The target is a bacterial phosphoglycerate kinase.

Target sequence: MGLDMYVYSTRSKKPVEEIHKVKMTNELCYWRKHPNLHGWMEELYRERGGEESFNCVYIELFEEDVVNLEKAINEEILPETRGFFFGQSDGEEKQYDLEQVAKMKVQLSKGRRLFYTSWW

Starting binder sequence: VSLWLVGYYNRLARHGQGYSRAERKEMLERALRDYRQIAERYRGRPLAERTHAQILASLAEVN

Computed backbone of the complex, before any changes:
Amino acid sequence: MGLDMYVYSTRSKKPVEEIHKVKMTNELCYWRKHPNLHGWMEELYRERGGEESFNCVYIELFEEDVVNLEKAINEEILPETRGFFFGQSDGEEKQYDLEQVAKMKVQLSKGRRLFYTSWW
Amino acid sequence: VSLWLVGYYNRLARHGQGYSRAERKEMLERALRDYRQIAERYRGRPLAERTHAQILASLAEVN
């Protein structure tokens, strides 16, 4: 049990409510128990009007979102985030996180859509 | 219909790749119709007012 975090890449045109019906064959990124990144994603979800528990929820990441995430990682300002199943961000994730962002940018340049989801 | 979903159609129309102008306009018209169904429920909430303004701005740009 614990926080698993994913970014998927897809060519599907389905809206986010139906994206769980898309066969997820293009796992692009994976993290386990990186709550400060998860918290950044949750802030995005909440700012967009999300009111449900942020568990098993998909949010789409557009180009501006990826640019802003990269900036937050580079500036080391991911929000300090806690949760019973989340573990801790250990402060050594930056290089790995930037490598995942680079993969996200490549997929967007190919016209693919990106979705963040998690479960815990 | 939720405010998140209304805002999502606007974000998809503005930033999504691979949609025609007609498809983007349809998403925005859907977003506006859906917003109007929930507008009274969210009267006075800043996030809802911002969402409404964003939809209208997006419609002006697509037309």

All structures and binding effects described here are computed predictions, not experimental measurements.

## Round 1: position 12

Alanine in place of Leu12 is predicted to impair binding severely. In the starting design, which serves as the first reference, this leucine extends from the binder's first helix to rest against the target's Phe62. The variant has no reliable placement on the target, probably because a methyl group is too short to reach that surface.

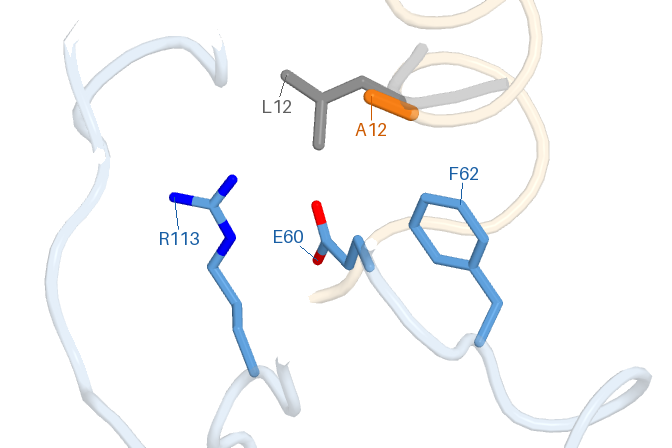
Alanine in place of Leu12 near the target's Glu60, Phe62 and Arg113, with the old side chain gray, the new one orange and target residues blue. The close-ups each come from a single predicted structure, whose polar contacts are dashed; only those that persist from model to model count as bonds in the text.

## Round 2: position 8

Isoleucine in place of Tyr8 is expected to hurt badly. From the first helix, the tyrosine lies against the target's Pro15, Val16 and Glu60, and hydrogen-bonds to Glu60, Arg113 and the backbone of Val16. Isoleucine offers neither a broad ring nor a polar tip, which may explain why its complex cannot be modelled with confidence.

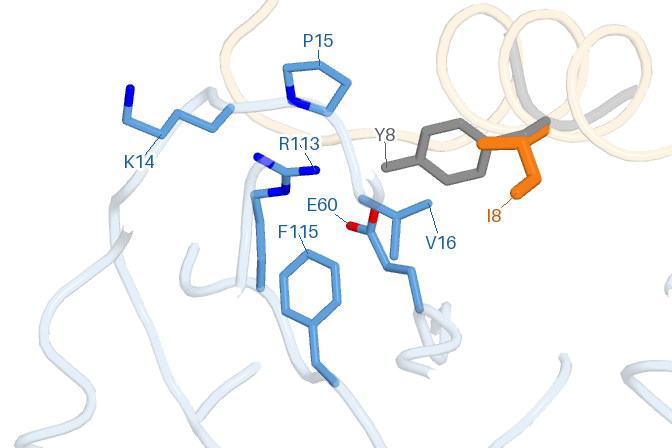
Isoleucine in place of Tyr8, overlaid on the reference pose, with the target's Pro15, Val16, Glu60 and Arg113.

## Round 3: position 17

Phenylalanine in place of Gln17 is predicted to impair binding. This loop glutamine hydrogen-bonds to the backbone of the target's Leu108 and sits against Gly111. The variant's pose is uncertain, but a bulky, nonpolar ring plausibly fits less well beside exposed backbone than a flexible amide does.

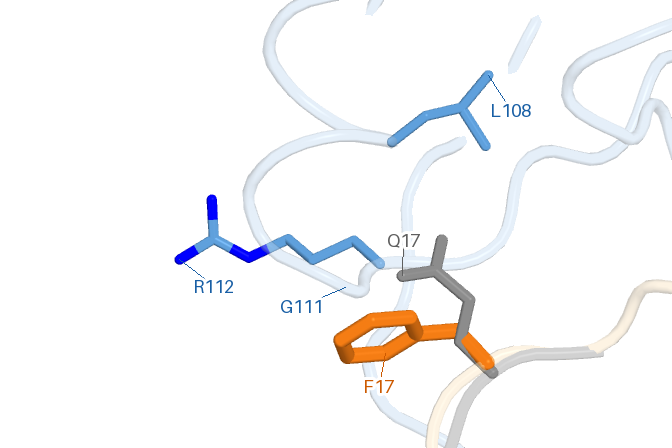
Phenylalanine in place of Gln17, beside the target's Leu108, Gly111 and Arg112.

## Round 4: position 47

With valine in place of Leu47, predicted binding is essentially unchanged. The leucine, in the third helix, leans on the target's Glu47, whereas the shorter valine only grazes Glu47 and Gly49. Elsewhere, the binder's Trp4 and Tyr42 gain contact with the target's Ile59 and Glu51, respectively, perhaps offsetting a small loss. The reference keeps its leucine.

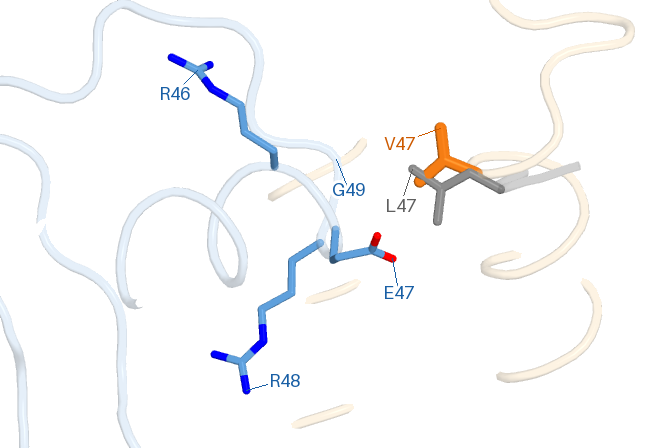
Valine in place of Leu47, near the target's Glu47, Arg48 and Gly49.

## Round 5: position 17

Tryptophan in place of Gln17 is expected to hurt greatly. No dependable pose remains to compare with the glutamine's contacts at the target's Leu108 and Gly111. Tryptophan is larger than phenylalanine and fares worse, suggesting that this loop position has little room for a rigid ring.

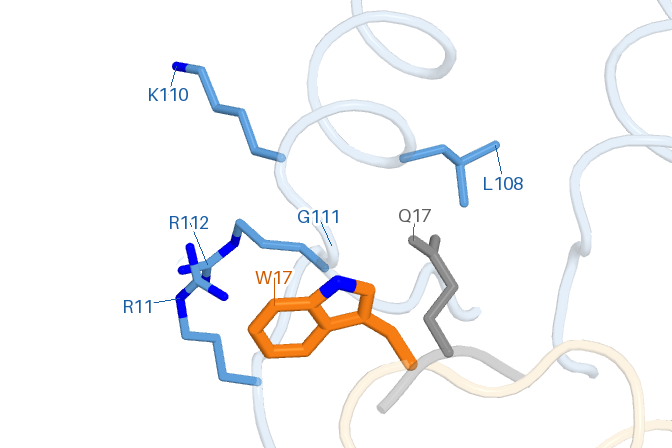
Tryptophan in place of Gln17, with the target's Leu108, Lys110, Gly111 and Arg112.

## Round 6: position 12

Arginine in place of Leu12 is predicted to improve binding, and the variant becomes the reference. Where leucine met the target's Phe62, arginine reaches the backbone of Lys13 and forms a hydrogen bond. The binder's Arg30 also gains a salt bridge with the target's Glu17.

These gains appear to outweigh several costs. The new positive charge lies near the target's Arg113, the binder's Arg11 leaves Phe62, and its Gly18 and Tyr19 lose a backbone hydrogen bond and packing, respectively, with the target's Lys13.

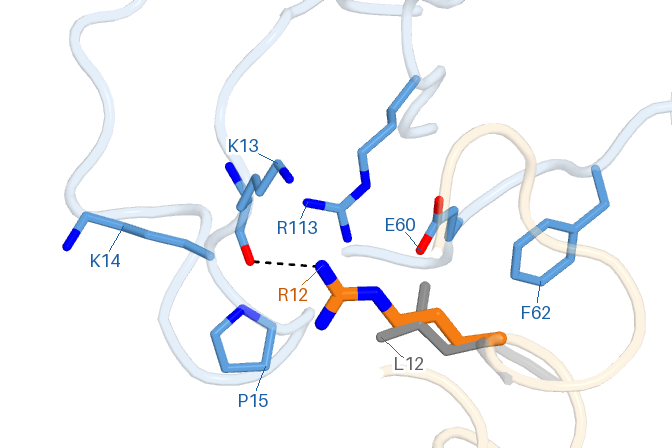
Arginine in place of Leu12, among the target's Lys13, Phe62 and Arg113.

## Round 7: position 12

Asparagine in place of Arg12 is expected to hurt substantially, leaving the binder's placement unresolved. It removes the charge near the target's Arg113 and can donate hydrogen bonds, but is probably too short to reach the Lys13 backbone. Together with the alanine result, this suggests that the position needs reach, whether through leucine's hydrocarbon or arginine's long polar arm.

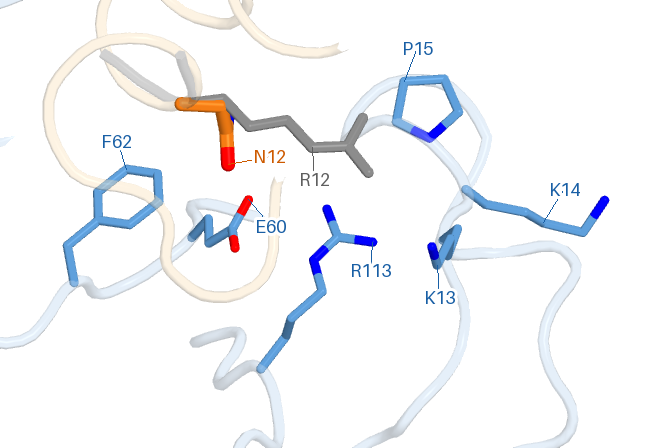
Asparagine in place of Arg12, superimposed on the reference pose near the target's Lys13, Phe62 and Arg113.

## Round 8: position 11

Leucine in place of Arg11 is predicted to impair binding sharply. This first-helix arginine lies against the target's Arg48 despite their shared positive charge. Leucine might seem to relieve that repulsion, yet it yields no trustworthy pose. The contacts do not explain the size of the loss.

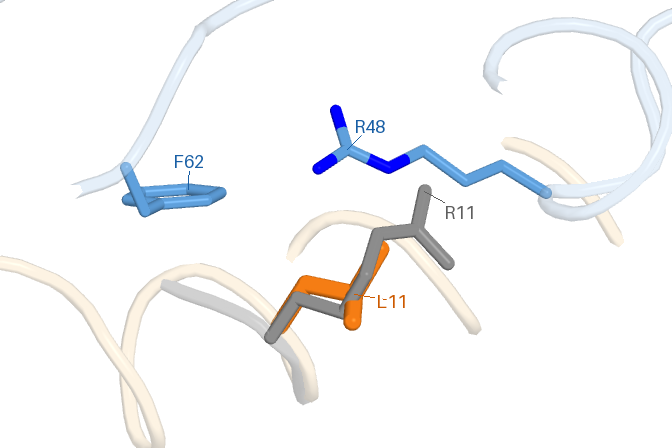
Leucine in place of Arg11, with the target's Arg48 and Phe62.

## Round 9: position 47

Proline in place of Leu47 is expected to do considerable harm. In the current reference, the leucine merely brushes the target's Glu47, Arg48 and Gly49, and valine was tolerated earlier. The variant's uncertain pose therefore more likely reflects the backbone, since proline lacks an amide hydrogen and may distort the third helix.

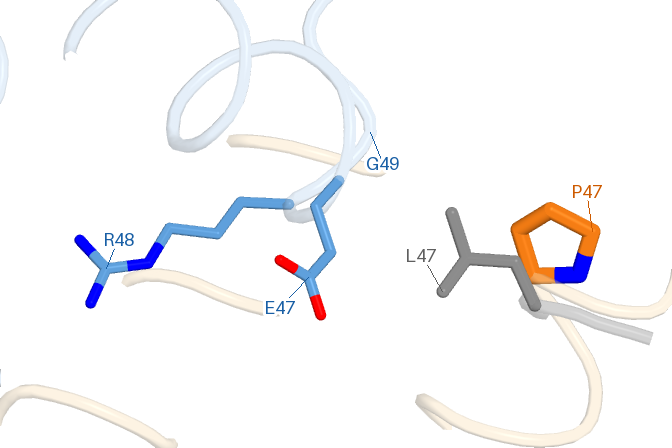
Proline in place of Leu47, beside the target's Glu47, Arg48 and Gly49.

## Round 10: position 19

With phenylalanine in place of Tyr19, binding is predicted to be much impaired. The loop tyrosine makes only glancing contact with the target's Arg113, so the interface gives little reason why removing a hydroxyl should leave the pose in doubt. The hydroxyl may support the binder's own loop, although this is conjecture.

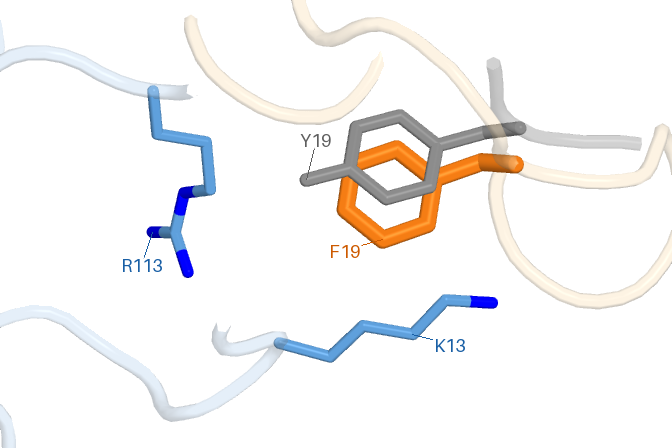
Phenylalanine in place of Tyr19, near the target's Lys13 and Arg113.

## Round 11: position 4

Tyrosine in place of Trp4 is expected to help. The tryptophan, early in the first helix, covers the target's Val16, Tyr45, Arg48, Gly49 and Gly50. Tyrosine gives up Val16 and Gly49, keeps the others and adds a hydrogen bond to the backbone of Tyr58. A ring with a polar tip thus seems better matched to this site than a larger ring.

The binder's Tyr42 also packs against and hydrogen-bonds to the target's Glu51, while its Leu47 regains contact with Glu47. The substitution is carried forward.

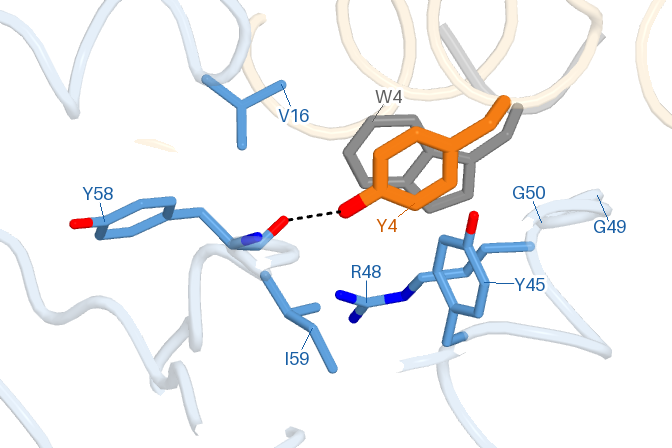
Tyrosine in place of Trp4, with the target's Val16, Tyr45, Arg48, Gly50 and Tyr58.

## Round 12: position 42

Proline in place of Tyr42 is predicted to impair binding heavily. It removes the ring and hydroxyl that engage the target's Glu51, and it may also bend the binder's second helix. With no credible model of the complex, these two possible causes cannot be separated.

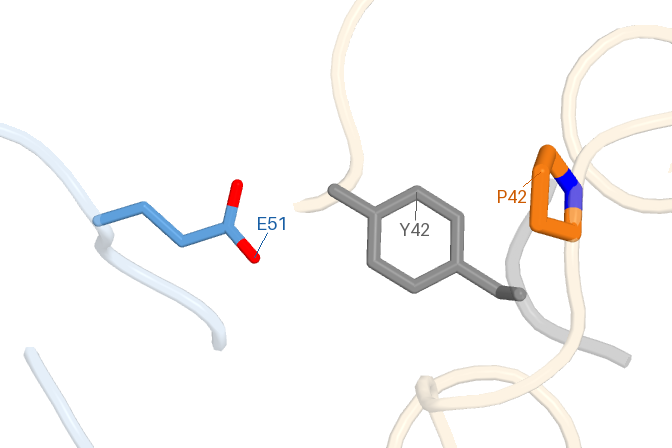
Proline in place of Tyr42, laid over the reference pose beside the target's Glu51.

## Round 13: position 7

Valine in place of Gly7 is predicted to improve binding and enters the reference. Glycine makes no consistent contact from this first-helix position, whereas valine rests on the target's Arg48, plausibly filling a gap along its hydrocarbon stem. The binder's Leu47 also shifts from the target's Glu47 to Arg48. Gln17 of the binder loses its hydrogen bond to the target's Leu108, so that bond appears dispensable.

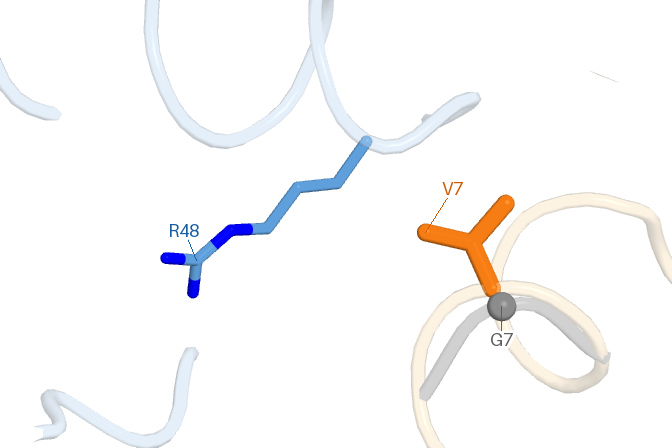
Valine in place of Gly7, next to the target's Arg48.

## Round 14: position 3

Arginine in place of Leu3 is expected to hurt markedly. The leucine, near the start of the first helix, sits against the target's Gly49. The variant cannot be positioned reliably, perhaps because a long, charged side chain is poorly suited to close packing on this glycine-containing loop.

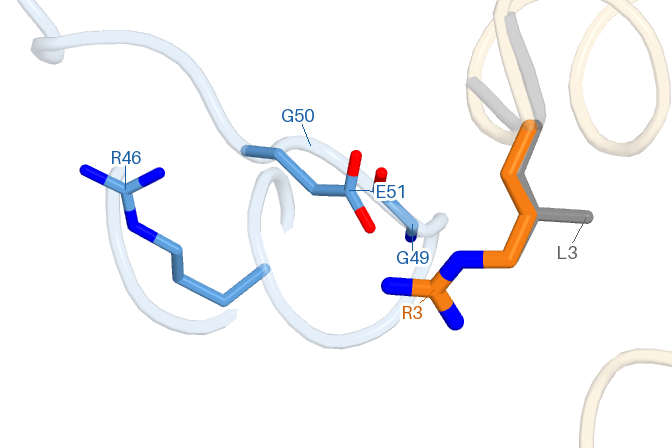
Arginine in place of Leu3, overlaid on the reference pose with the target's Arg46, Gly49, Gly50 and Glu51.

## Round 15: position 15

Tyrosine in place of His15 is expected neither to help nor to hurt appreciably. Either ring reaches from the first helix to the target's Phe62, so the two appear to do the same job. The binder's Gln17 recovers its hydrogen bond to the target's Leu108 without evident benefit, and histidine is retained.

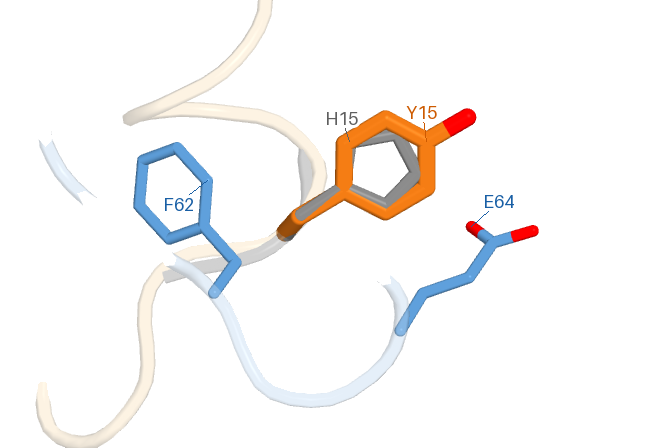
Tyrosine in place of His15, near the target's Phe62 and Glu64.

## Round 16: position 4

Leucine in place of Tyr4 is predicted to impair binding severely, and no convincing pose emerges. It cannot reproduce the hydrogen bond to the target's Tyr58 backbone or offer a flat face to Tyr45, Arg48 and Gly50. Since tryptophan was workable without that bond, the missing ring is the likelier cause.

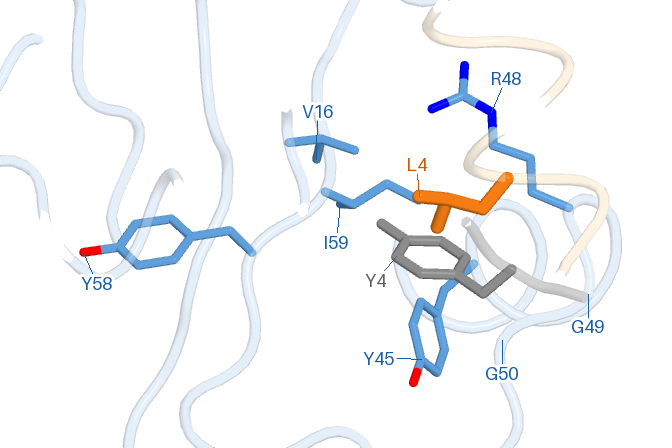
Leucine in place of Tyr4, among the target's Tyr45, Arg48, Gly50 and Tyr58.

## Round 17: position 4

For aspartate in place of Tyr4, the prediction is a large impairment, with the complex poorly defined. A carboxylate could in principle pair with the target's Arg48, but this short side chain probably cannot cover Tyr45 and Gly50 or reach Tyr58. Enclosing its charge would also be costly, and the result again points to an aromatic preference.

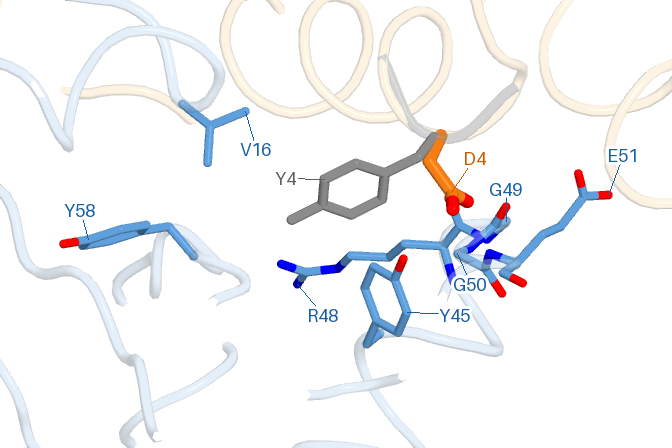
Aspartate in place of Tyr4, superimposed on the reference pose with the target's Tyr45, Arg48, Gly50 and Tyr58.

## Round 18: position 11

Valine in place of Arg11 leaves predicted binding about the same, and is not adopted. It exchanges contact with the target's like-charged Arg48 for packing on Phe62. That apparent gain may be cancelled elsewhere, as the binder's His15, Glu23 and Leu47 lose their respective contacts with the target's Phe62, Lys13 and Arg48. Arginine is evidently not essential here, though why valine is tolerated and leucine is not remains unclear.

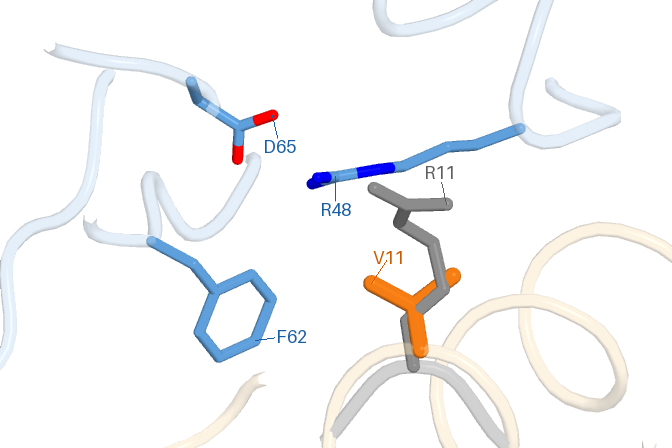
Valine in place of Arg11, with the target's Arg48, Phe62 and Asp65.

## Round 19: position 3

Tyrosine in place of Leu3 is expected to hurt. Like leucine, it lies on the target's Gly49, which the binder's Tyr4 now touches too. The binder's Gln17 again bonds to the target's Leu108, but its Leu47 withdraws from Arg48. The larger side chain may nudge the binder out of position, consistent with arginine's poor showing, so leucine stays.

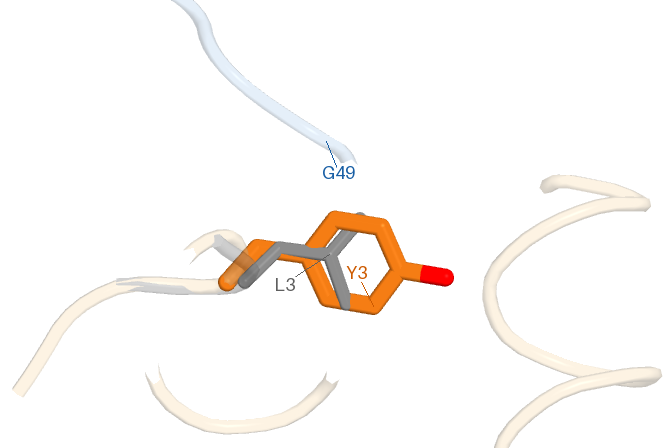
Tyrosine in place of Leu3, beside the target's Gly49.

## The final design and the target's preferences

The best design is the reference from round 13, with tyrosine in place of Trp4, valine in place of Gly7 and arginine in place of Leu12. Its interface is modelled with confidence, and it is predicted to bind far better than the starting design.

Final binder sequence: VSLYLVVYYNRRARHGQGYSRAERKEMLERALRDYRQIAERYRGRPLAERTHAQILASLAEVN

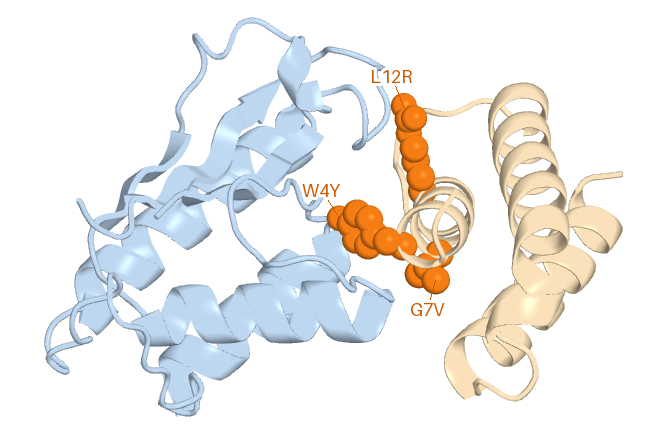
The final complex, with the target pale blue, the binder pale orange and side chains that differ from the start as orange spheres.

The predictions favor an interface carried by the binder's first helix. Position 4 calls for an aromatic ring against the target's Tyr45, Arg48 and Gly50, preferably tyrosine for its bond to the Tyr58 backbone. Position 8 favors tyrosine, which combines packing on the target's Pro15 and Val16 with hydrogen bonds to Val16, Glu60 and Arg113. Position 12 needs length, and arginine in the final model reaches both the target's Lys13 backbone and Phe62. Leucine at 3 and valine at 7 provide compact packing on the target's Gly49 and Arg48, while either histidine or tyrosine at 15 covers Phe62.

Around this core, the binder's Tyr42 hydrogen-bonds to the target's Glu51. Its Leu5 and Tyr9 meet the target's Glu17, and its Glu23, Arg30 and Arg45 form salt bridges with Lys13, Glu17 and Glu51, respectively, although these five binder residues were never varied.

The predictions disfavor short side chains at binder position 12, non-aromatic ones at 4 and 8, arginine or tyrosine at 3, large rings at 17 and proline at helical positions 42 and 47. They also warn against leucine at 11 and removing the hydroxyl of Tyr19, for reasons the contacts leave unexplained.